The target was a SpoIIAA-like protein from Cytophagales.

Target sequence: MLIYESDYSIFKYDEENSIFSHIFKPATEDLDAEKFKKEMLIYLEYFEKYKPKRALVNNQEMQFIIVPKLQNWHAQNIFPKCIELGVELAAIVISPDLFAHISMEQLMEEEKSGAVTVKYFEDVDEATKWLIS

Starting minibinder sequence: MIYLSKKDRKEYSKSTKRYIKEVEDDDEKAKKAKKLLELIESDKPIEEIIDEIIELLESLGLNPRSMIRYLKLQGRPELAEEFRKKLEEMEQ

This is the structural model for those sequences.
């Protein structure tokens, strides 16, 4: 079920499987640090509403490179709150853009508690299958 | 001998150019990223440039294993394996 859409993001929630999906859009080519922070704060608002056990991040159209300073911001302002809200699994569908992928993986590695199991996929269907298994 | 395909070169160059723009205010990072772009755009087999690519990624604070996973998942397992083997060799 589609629950939010902006120029940069689509959020969907599958209540039956407790899967919160964030789909990045092609306009992410035009993101900057301020707009990325704004999108992630909105993401957190919806995460607080639905308290999903499973997260899917679809980077197939993601072209924004998350630099280390922004990764640190996410680790301080977003990750801890999502973990507190109960997320257990995160499936990441990778970007075809090399550096967009590398920066996303570094961002995910900032989660040091081990509370969330993270796995990477090329394909949304494989990611979804893993989340439900 | 393994080469970057025309598609590989186009995609990796496009991404590297974006990275250069993101780090353009840091002279050392910009220099390293431009060297990486030069290697990607070269017409050399990957075996001739792989050590330098890994060293550049590490010096930029980037994890070469993230690149290896990307290559594997993007349908380039031969490239991924060459980078994985070299990285393991360098870590010993």
């Amino acid at each position: 079920m589609l629950i939010y859409e902006s120029d940069y993001s689509i959020f969907k929630y599958d209540e039956e499987n407790s899967i919160f999906s964030h789909i990045f859009k092609p306009a992410t080519e035009d993101l900057d640090a301020e707009k990325f922070k704004k999108e992630m704060l909105i993401y957190l608002e919806y995460f607080e509403k639905y308290k999903p056990k499973r997260a899917l991040v679809n980077n197939q159209e993601m072209q924004f490179i998350i630099v280390p300073k922004l990764q640190n911001w996410h680790a301080q302002n977003i990750f801890p709150k999502c973990i507190e809200l109960g997320v257990e699994l995160a499936a990441i569908v990778i970007s075809p853009d090399l550096f967009a992928h590398i920066s996303m993986e570094q961002l995910m590695e900032e989660e040091k508690s081990g509370a969330v199991t993270v796995k990477y996929f090329e394909d949304v269907d494989e990611a979804t299958k893993w989340l439900i298994s | 001998m393994i080469y970057l395909s025309k598609k590989d070169r186009k995609e990796y160059s496009k991404s590297t150019k974006r990275y250069i723009k993101e780090v353009e205010d840091d002279d050392e990072k910009a220099k390293k990223a431009k060297k990486l772009l030069e290697l990607i755009e070269s017409d050399k087999p990957i075996e001739e440039i792989i050590d330098e690519i890994i060293e550049l990624l590490e010096s930029l604070g980037l994890n070469p294993r993230s690149m290896i996973r990307y290559l594997k998942l993007q349908g380039r397992p031969e490239l991924a394996e060459e980078f994985r083997k070299k990285l393991e060799e360098m870590e010993q």

All structures here were computed, and every change in binding reflects a model's assessment of the interface rather than a measurement.

## Variant 1: positions 19 and 66

With Tyr19→Met + Ser66→Val, predicted binding improved relative to the starting design. In the binder's first helix, Tyr19 had lain against the target's Ile65 and Phe99, whereas methionine touched only Phe99. In the fourth helix, Val66 kept serine's packing against the target's Ile102 and Glu105, although the backbone hydrogen bond to His101 disappeared.

Other contacts shifted too. The binder's Arg18 and Glu22 reached the target's Ile65 and Phe64, respectively, and the backbone of binder Asn63 bonded to target Gln106, while the binder's Ser15, Thr16 and Met67 gave up contacts around target Leu98 and Phe99. A flexible methionine and a nonpolar valine may have suited this greasy surface, but their contributions could not be separated. The pair became part of the running best.

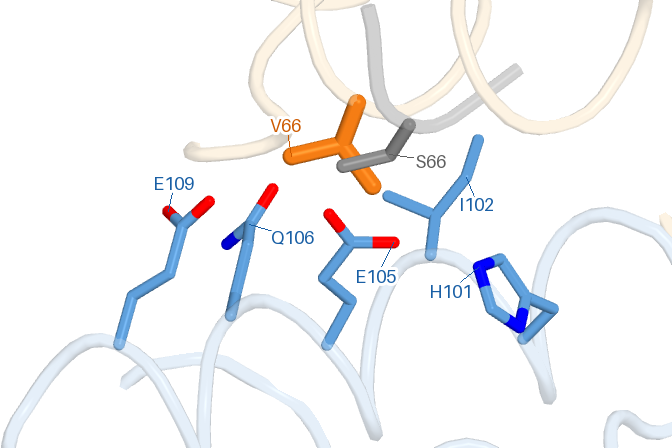
Ser66→Val near the target's His101, Ile102, Glu105 and Gln106, with the old side chain in gray, the new one in orange and target residues in blue. The close-ups each come from a single predicted structure, whose polar contacts are dashed; only those that persist from model to model count as bonds in the text.

## Variant 2: position 74

Gln74→Arg was tried next, and binding dropped, according to the model. Gln74, in the binder's fourth helix, had rested on the target's Ile94. Arginine kept that contact, extended to Pro96 and formed a salt bridge with Glu122, while the binder's Met19 picked up target Ile65. These all looked like gains, so the contacts did not explain the decline. Glutamine stayed in the running best.

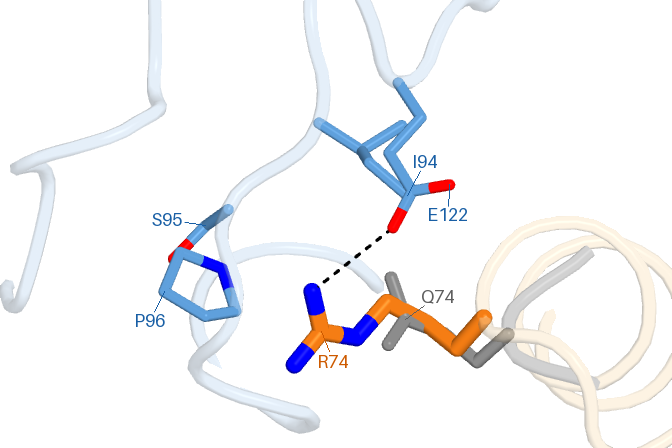
Gln74→Arg beside the target's Ile94, Pro96 and Glu122.

## Variant 3: position 70

The replacement Tyr70→His made the binder's predicted hold much looser. From the fourth helix, tyrosine had packed against the target's Ile94, Leu98 and His101 and hydrogen-bonded to the backbone of Ser95 and Pro96. The shorter histidine retained only the packing on Leu98 and His101. Losing all grip on the target loop from Ile94 to Pro96 was the likely cost in this setting, and tyrosine was kept.

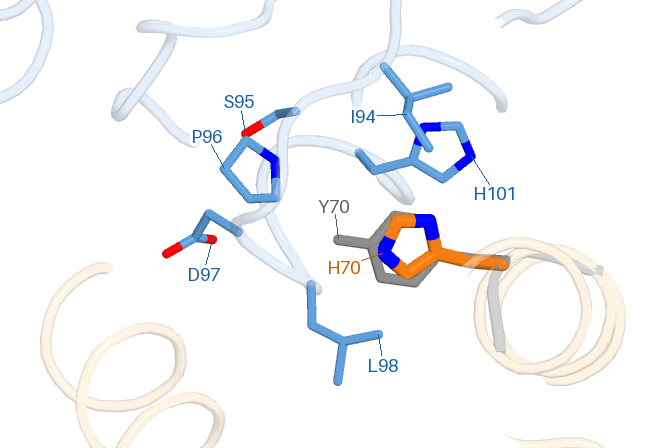
Tyr70→His beside the target's Ile94, Ser95, Pro96, Leu98 and His101.

## Variant 4: position 1

After Met1→His, computed binding was greatly reduced. Neither side chain at the binder's amino terminus made a lasting contact with the target. Farther away, the binder's Leu73 gained packing on target Tyr120, and its Arg18 lost target Ile65. Such modest shifts offered no convincing account of so large a fall. The replacement was dropped.

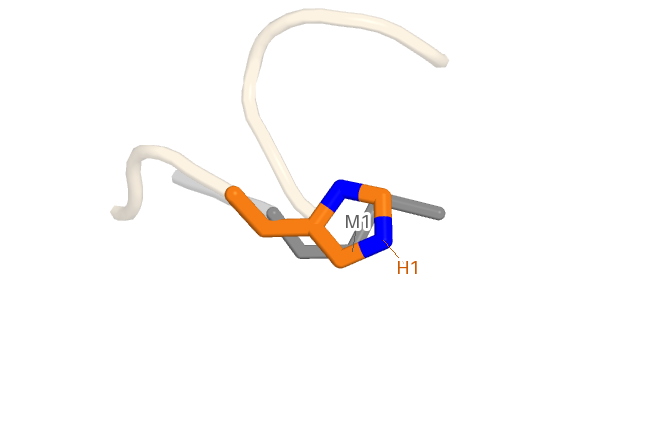
Met1→His, with no target residue close enough to be drawn.

## Variant 5: position 18

Under Arg18→Gln, predicted affinity went down sharply. Arginine had reached from the binder's first helix to form a salt bridge with the target's Asp97, hydrogen-bond to Gln63 and pack against Gln63 and Ile65. Glutamine, shorter and uncharged, exchanged all of this for a hydrogen bond to the backbone of target Glu29. The binder's Ser15 also settled on target Phe99, without rescuing the variant. The site appeared to need arginine's combination of reach and positive charge, and Arg18 remained.

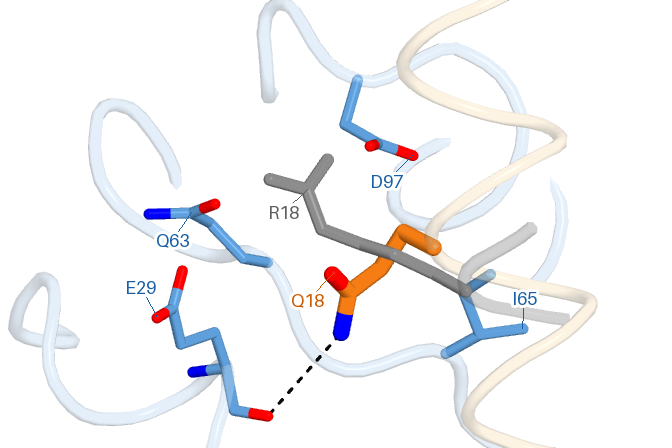
Arg18→Gln among the target's Glu29, Gln63, Ile65 and Asp97.

## Variant 6: positions 19 and 41

The Met19→Tyr + Glu41→Lys variant was impaired in its modelled binding. Restoring tyrosine recovered packing on the target's Ile65 alongside Phe99, and the binder's Ser15 gained contacts with target Asp97 and Leu98. Position 41, in the second helix, stayed clear of the target with either charge, but the binder's Arg69 lost a salt bridge to target Glu109.

The result was consistent with a preference for methionine at position 19, though the accompanying charge reversal could also have been responsible. Neither replacement was carried forward.

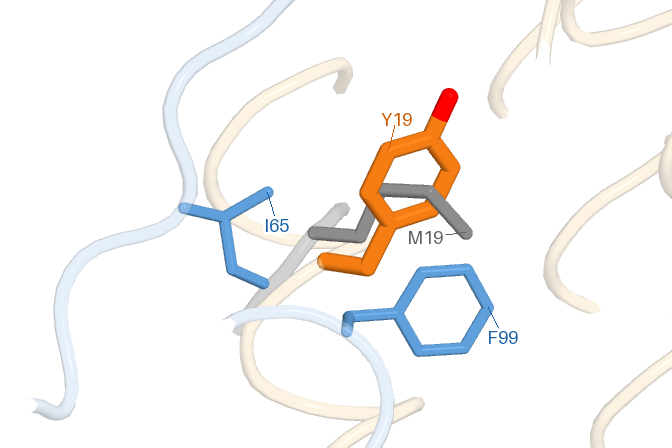
Met19→Tyr against the target's Ile65 and Phe99.

## Variant 7: position 74

With Gln74→Glu, predicted binding weakened relative to the running best. Glutamate gave up glutamine's packing on the target's Ile94 and only grazed Glu122. The two side chains are almost the same size, which pointed to charge as the problem: a carboxylate would be poorly placed between a hydrophobic residue and another acid. The running best again kept Gln74.

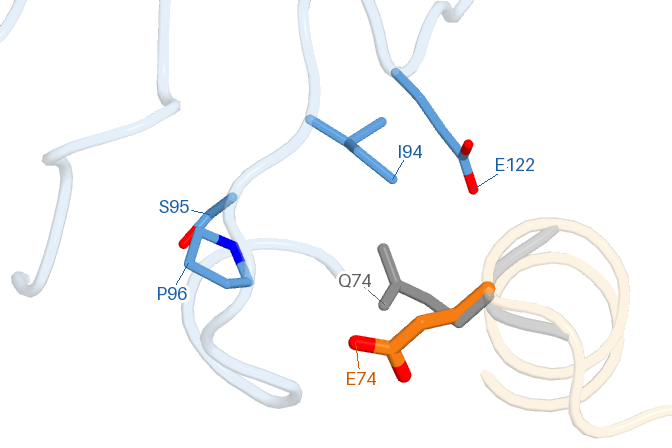
Gln74→Glu near the target's Ile94 and Glu122.

## Variant 8: positions 60 and 63

When Leu60→Tyr + Asn63→Ser was tried, the model showed binding falling. Leu60, in the binder's third helix, had only brushed the target's Pro68, and the larger tyrosine packed on Val67. In the following binder loop, serine preserved Asn63's backbone hydrogen bond to target Gln106 but lost the packing against it.

The binder's first helix gained contacts with the target's Gln63, Ile65 and Asp97 while losing Phe64. Perhaps more importantly, the binder's Leu36 and Leu62 both came away from target Phe99. Loosening the hydrophobic enclosure of that ring may have outweighed the gains, though neither replacement could be singled out. Both were discarded.

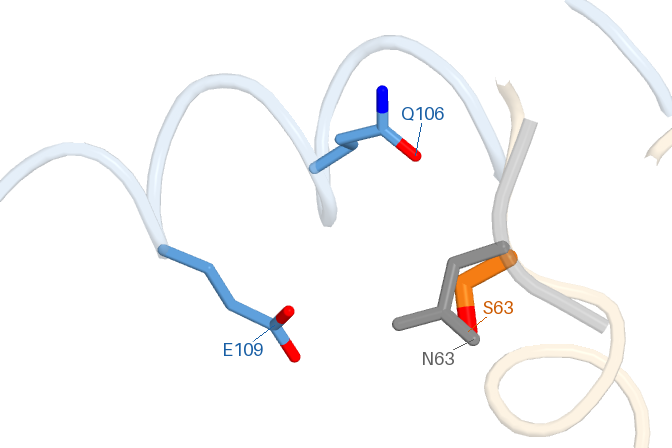
Asn63→Ser near the target's Gln106 and Glu109.

## Variant 9: positions 22 and 74

Glu22→Ala + Gln74→Arg gave the binder a tighter predicted hold. Glu22, in the first helix, had packed on the target's Phe64, while alanine made only glancing contact with Ile65 and Val67. Arg74 once more lay along the target's Ile94 and Pro96 and paired with Glu122. The binder's Arg18 added a salt bridge to target Glu29, and its Met19 reached target Ile65.

Arg74 alone had lowered predicted binding in the same background, so Ala22 made the difference, either by itself or in partnership with the arginine. Removing an acid beside a nonpolar patch, one helical turn from Arg18, may have let the first helix sit more comfortably. Both replacements entered the running best.

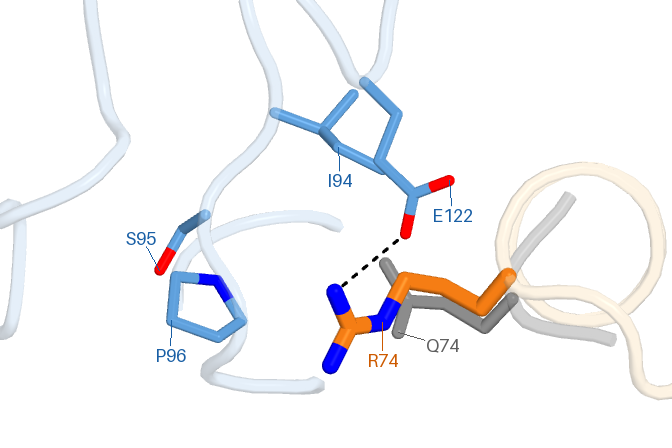
Gln74→Arg alongside the target's Ile94, Pro96 and Glu122.

## Variant 10: position 10

Following Lys10→Glu, predicted binding appeared essentially unchanged. This position in the binder's first helix had no persistent contact with the target as either lysine or glutamate, which probably explained why even a charge reversal mattered so little. Lys10 was retained.

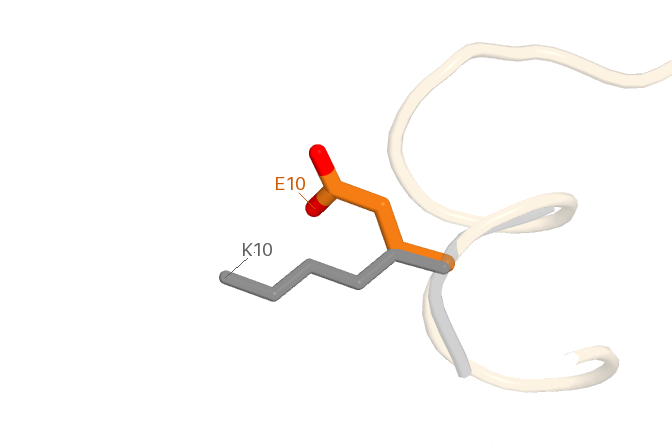
Lys10→Glu, with no target residue within drawing range.

## Variant 11: position 66

Under Val66→Ala, modelled affinity went up. Alanine still packed against the target's Ile102 and Glu105, and its neighbors in the fourth helix gained contacts: Met67 with target Leu98, Arg69 with target Glu105 and Tyr70 with target Pro96. In exchange, the binder's Tyr70 lost target Ile94 and its hydrogen bond to the Ser95 backbone, and the bridge from binder Arg18 to target Glu29 disappeared.

Alanine is nonpolar like valine, but smaller and more favorable in a helix, so it plausibly let the two helices fit together more snugly. Ala66 was carried forward.

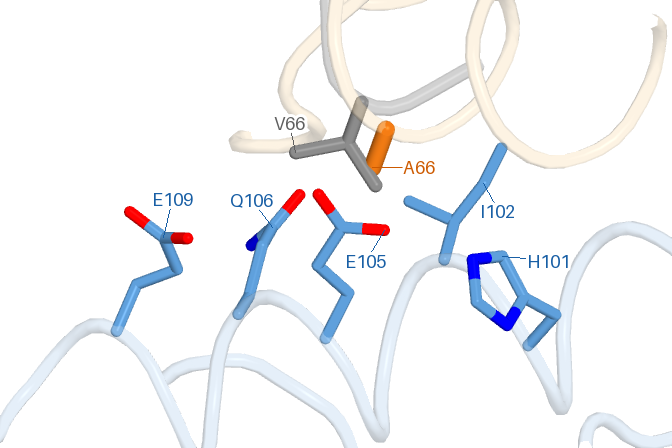
Val66→Ala facing the target's His101, Ile102, Glu105 and Gln106.

## Variant 12: positions 1 and 67

In predicted binding, the Met1→His + Met67→Ala variant was about the same as the running best. Position 1 again stayed off the target. Shortening Met67 in the fourth helix removed its contact with target Leu98 but preserved that with Ile102, and the binder's Asn63 gained a hydrogen bond to target Glu109.

The large penalty seen earlier with His1 did not recur, so it had either depended on the background or been offset here. Methionine's full length seemed dispensable at position 67, at least in this pairing. Neither replacement was adopted.

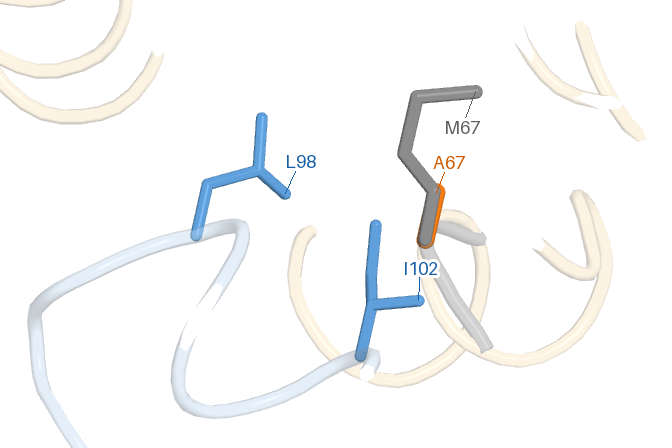
Met67→Ala beside the target's Leu98 and Ile102.

## Variant 13: position 70

Tyr70→His, now made in the updated running best, left predicted binding about level. Here tyrosine had hydrogen-bonded to the backbone of the target's Pro96 and packed along Pro96, Asp97, Leu98 and His101. Histidine kept the packing on Leu98 and His101 and, this time, found a hydrogen bond to the Ser95 backbone. The binder's Asn63 also bonded to target Glu109, while its Ser15 lost packing on target Leu98.

Keeping a link to the target loop may have been why histidine was tolerated here after costing so much before. With nothing gained, Tyr70 stayed.

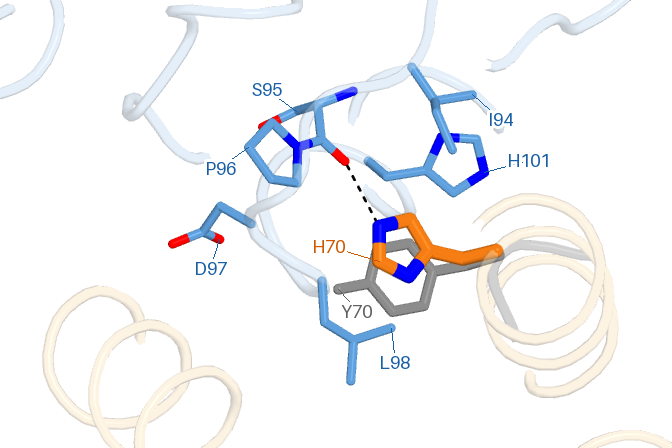
Tyr70→His near the target's Ser95, Pro96, Asp97, Leu98 and His101.

## Variant 14: position 18

Arg18→Gln was also tried again, and binding dropped in the model. The salt bridge to the target's Asp97 was lost, along with the hydrogen bond and packing on Gln63. Glutamine merely skimmed those residues and nearby Glu29 and Ile65. The penalty was less severe than before, but its return in a different background strengthened the case for a long, basic side chain. Arginine was kept.

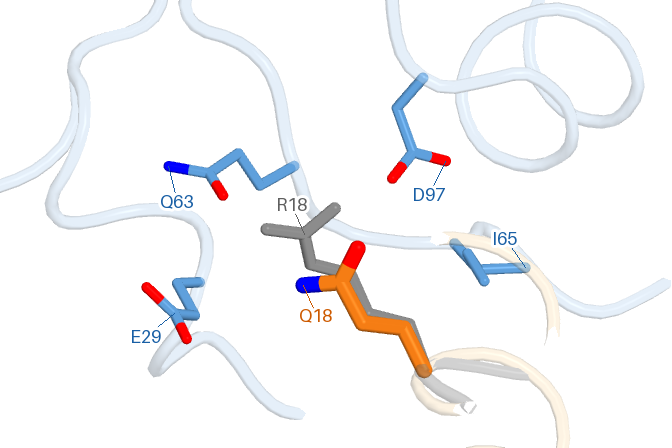
Arg18→Gln near the target's Glu29, Gln63, Ile65 and Asp97.

## Variant 15: position 31

With Lys31→Glu, the computed hold was neither appreciably tighter nor looser. Neither residue at this site in the binder's second helix engaged the target consistently, so the charge presumably had little to act on. The running best kept Lys31.

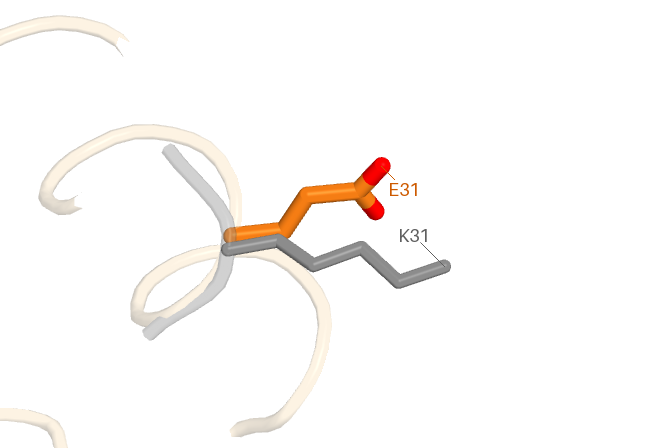
Lys31→Glu, with no target residue near enough to show.

## Variant 16: positions 18 and 73

After Arg18→Tyr + Leu73→Gln, predicted binding was greatly reduced. Tyr18 hydrogen-bonded to the target's Glu29 and Gln63 and packed against both, as well as Ile65 and Asp97, but it could not replace the salt bridge. In the fourth helix, Leu73 had packed on the target's Ile94 and Tyr120, whereas the polar glutamine scarcely reached them or Glu122.

The binder's Lys21 gained polar contacts with target Glu29 and Asp30, and its Arg69 paired with target Glu109. Meanwhile, the binder's Ser15 let go of target Leu98, and its Ala66 lost target Glu105. The new contacts apparently could not make up for losing a charged anchor and a hydrophobic one, although the share due to each replacement was unknown. Both were dropped.

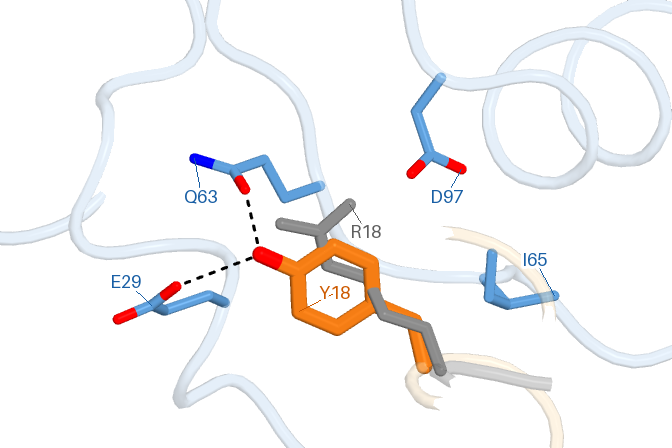
Arg18→Tyr among the target's Glu29, Gln63, Ile65 and Asp97.

## Variant 17: position 43

Under Asp43→Gly, predicted affinity held roughly steady. The residue lay in a binder loop and had no stable contact with the target before or after. A hydrogen bond appeared between the binder's Asn63 and the target's Glu109, as it had in other variants that left predicted binding level. Asp43 was retained.

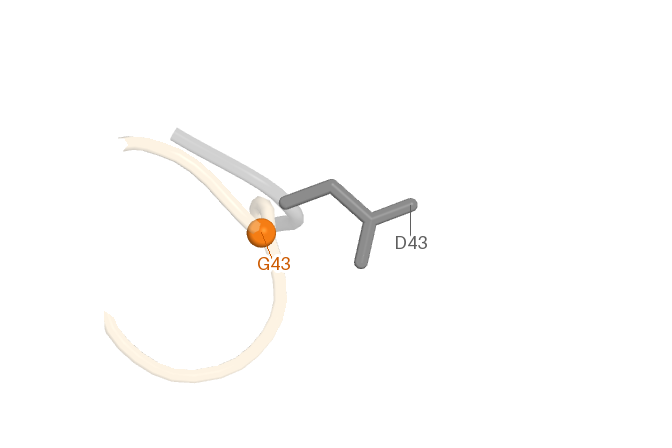
Asp43→Gly, with no target residue close enough to appear.

## The final design

The best design overall was variant 11, which differed from the start by Tyr19→Met + Glu22→Ala + Ser66→Ala + Gln74→Arg. Its predicted binding was far better than that of the starting design, and its interface was modelled with confidence.

Final sequence: MIYLSKKDRKEYSKSTKRMIKAVEDDDEKAKKAKKLLELIESDKPIEEIIDEIIELLESLGLNPRAMIRYLKLRGRPELAEEFRKKLEEMEQ

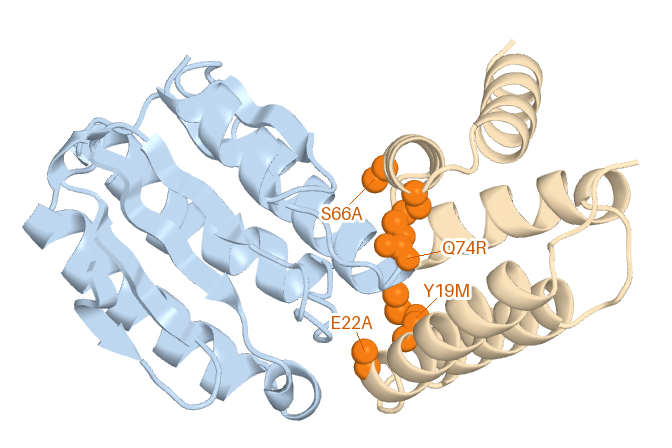
The whole final complex, with the target in pale blue, the binder in pale orange and the side chains that differ from the start as orange spheres.

## What this target wants from a binder

The predictions favored a hydrophobic center built around the target's Leu98, Phe99 and Ile102. The binder's Met19, Leu36, Leu57 and Leu62 surrounded Phe99, while its Tyr12 and Met67 covered Leu98. Binder Ser15 added hydrogen bonds to target Asp97 and the neighboring backbone, and the backbone of binder Gly61 and Asn63 held target Gln106. Most of these residues were never varied alone, so their roles rested mainly on the modelled structure.

The clearest preference was for arginine at binder position 18, spanning the target's Asp97 and Gln63. Along the fourth helix, the predictions favored a small alanine at 66 and an aromatic residue at 70 that could hydrogen-bond to the target's backbone at Ser95 or Pro96, with tyrosine more dependable than histidine. The binder's Arg69 paired with target Glu105, and its Leu73 supplied nonpolar packing against target Ile94 and Tyr120. Arginine at binder position 74 reached target Glu122, but was favored only together with alanine at 22.

The predictions argued against removing the positive charge at binder position 18, placing an acid at 74 and, less certainly, putting a polar residue at 73 or loosening the packing around target Phe99. Changing charges away from the interface, at binder positions 10, 31 and 43, brought no predicted benefit. Extra contacts were no guarantee of stronger predicted binding either, and the model tended to favor designs that kept the hydrophobic center and the Arg18 anchor intact.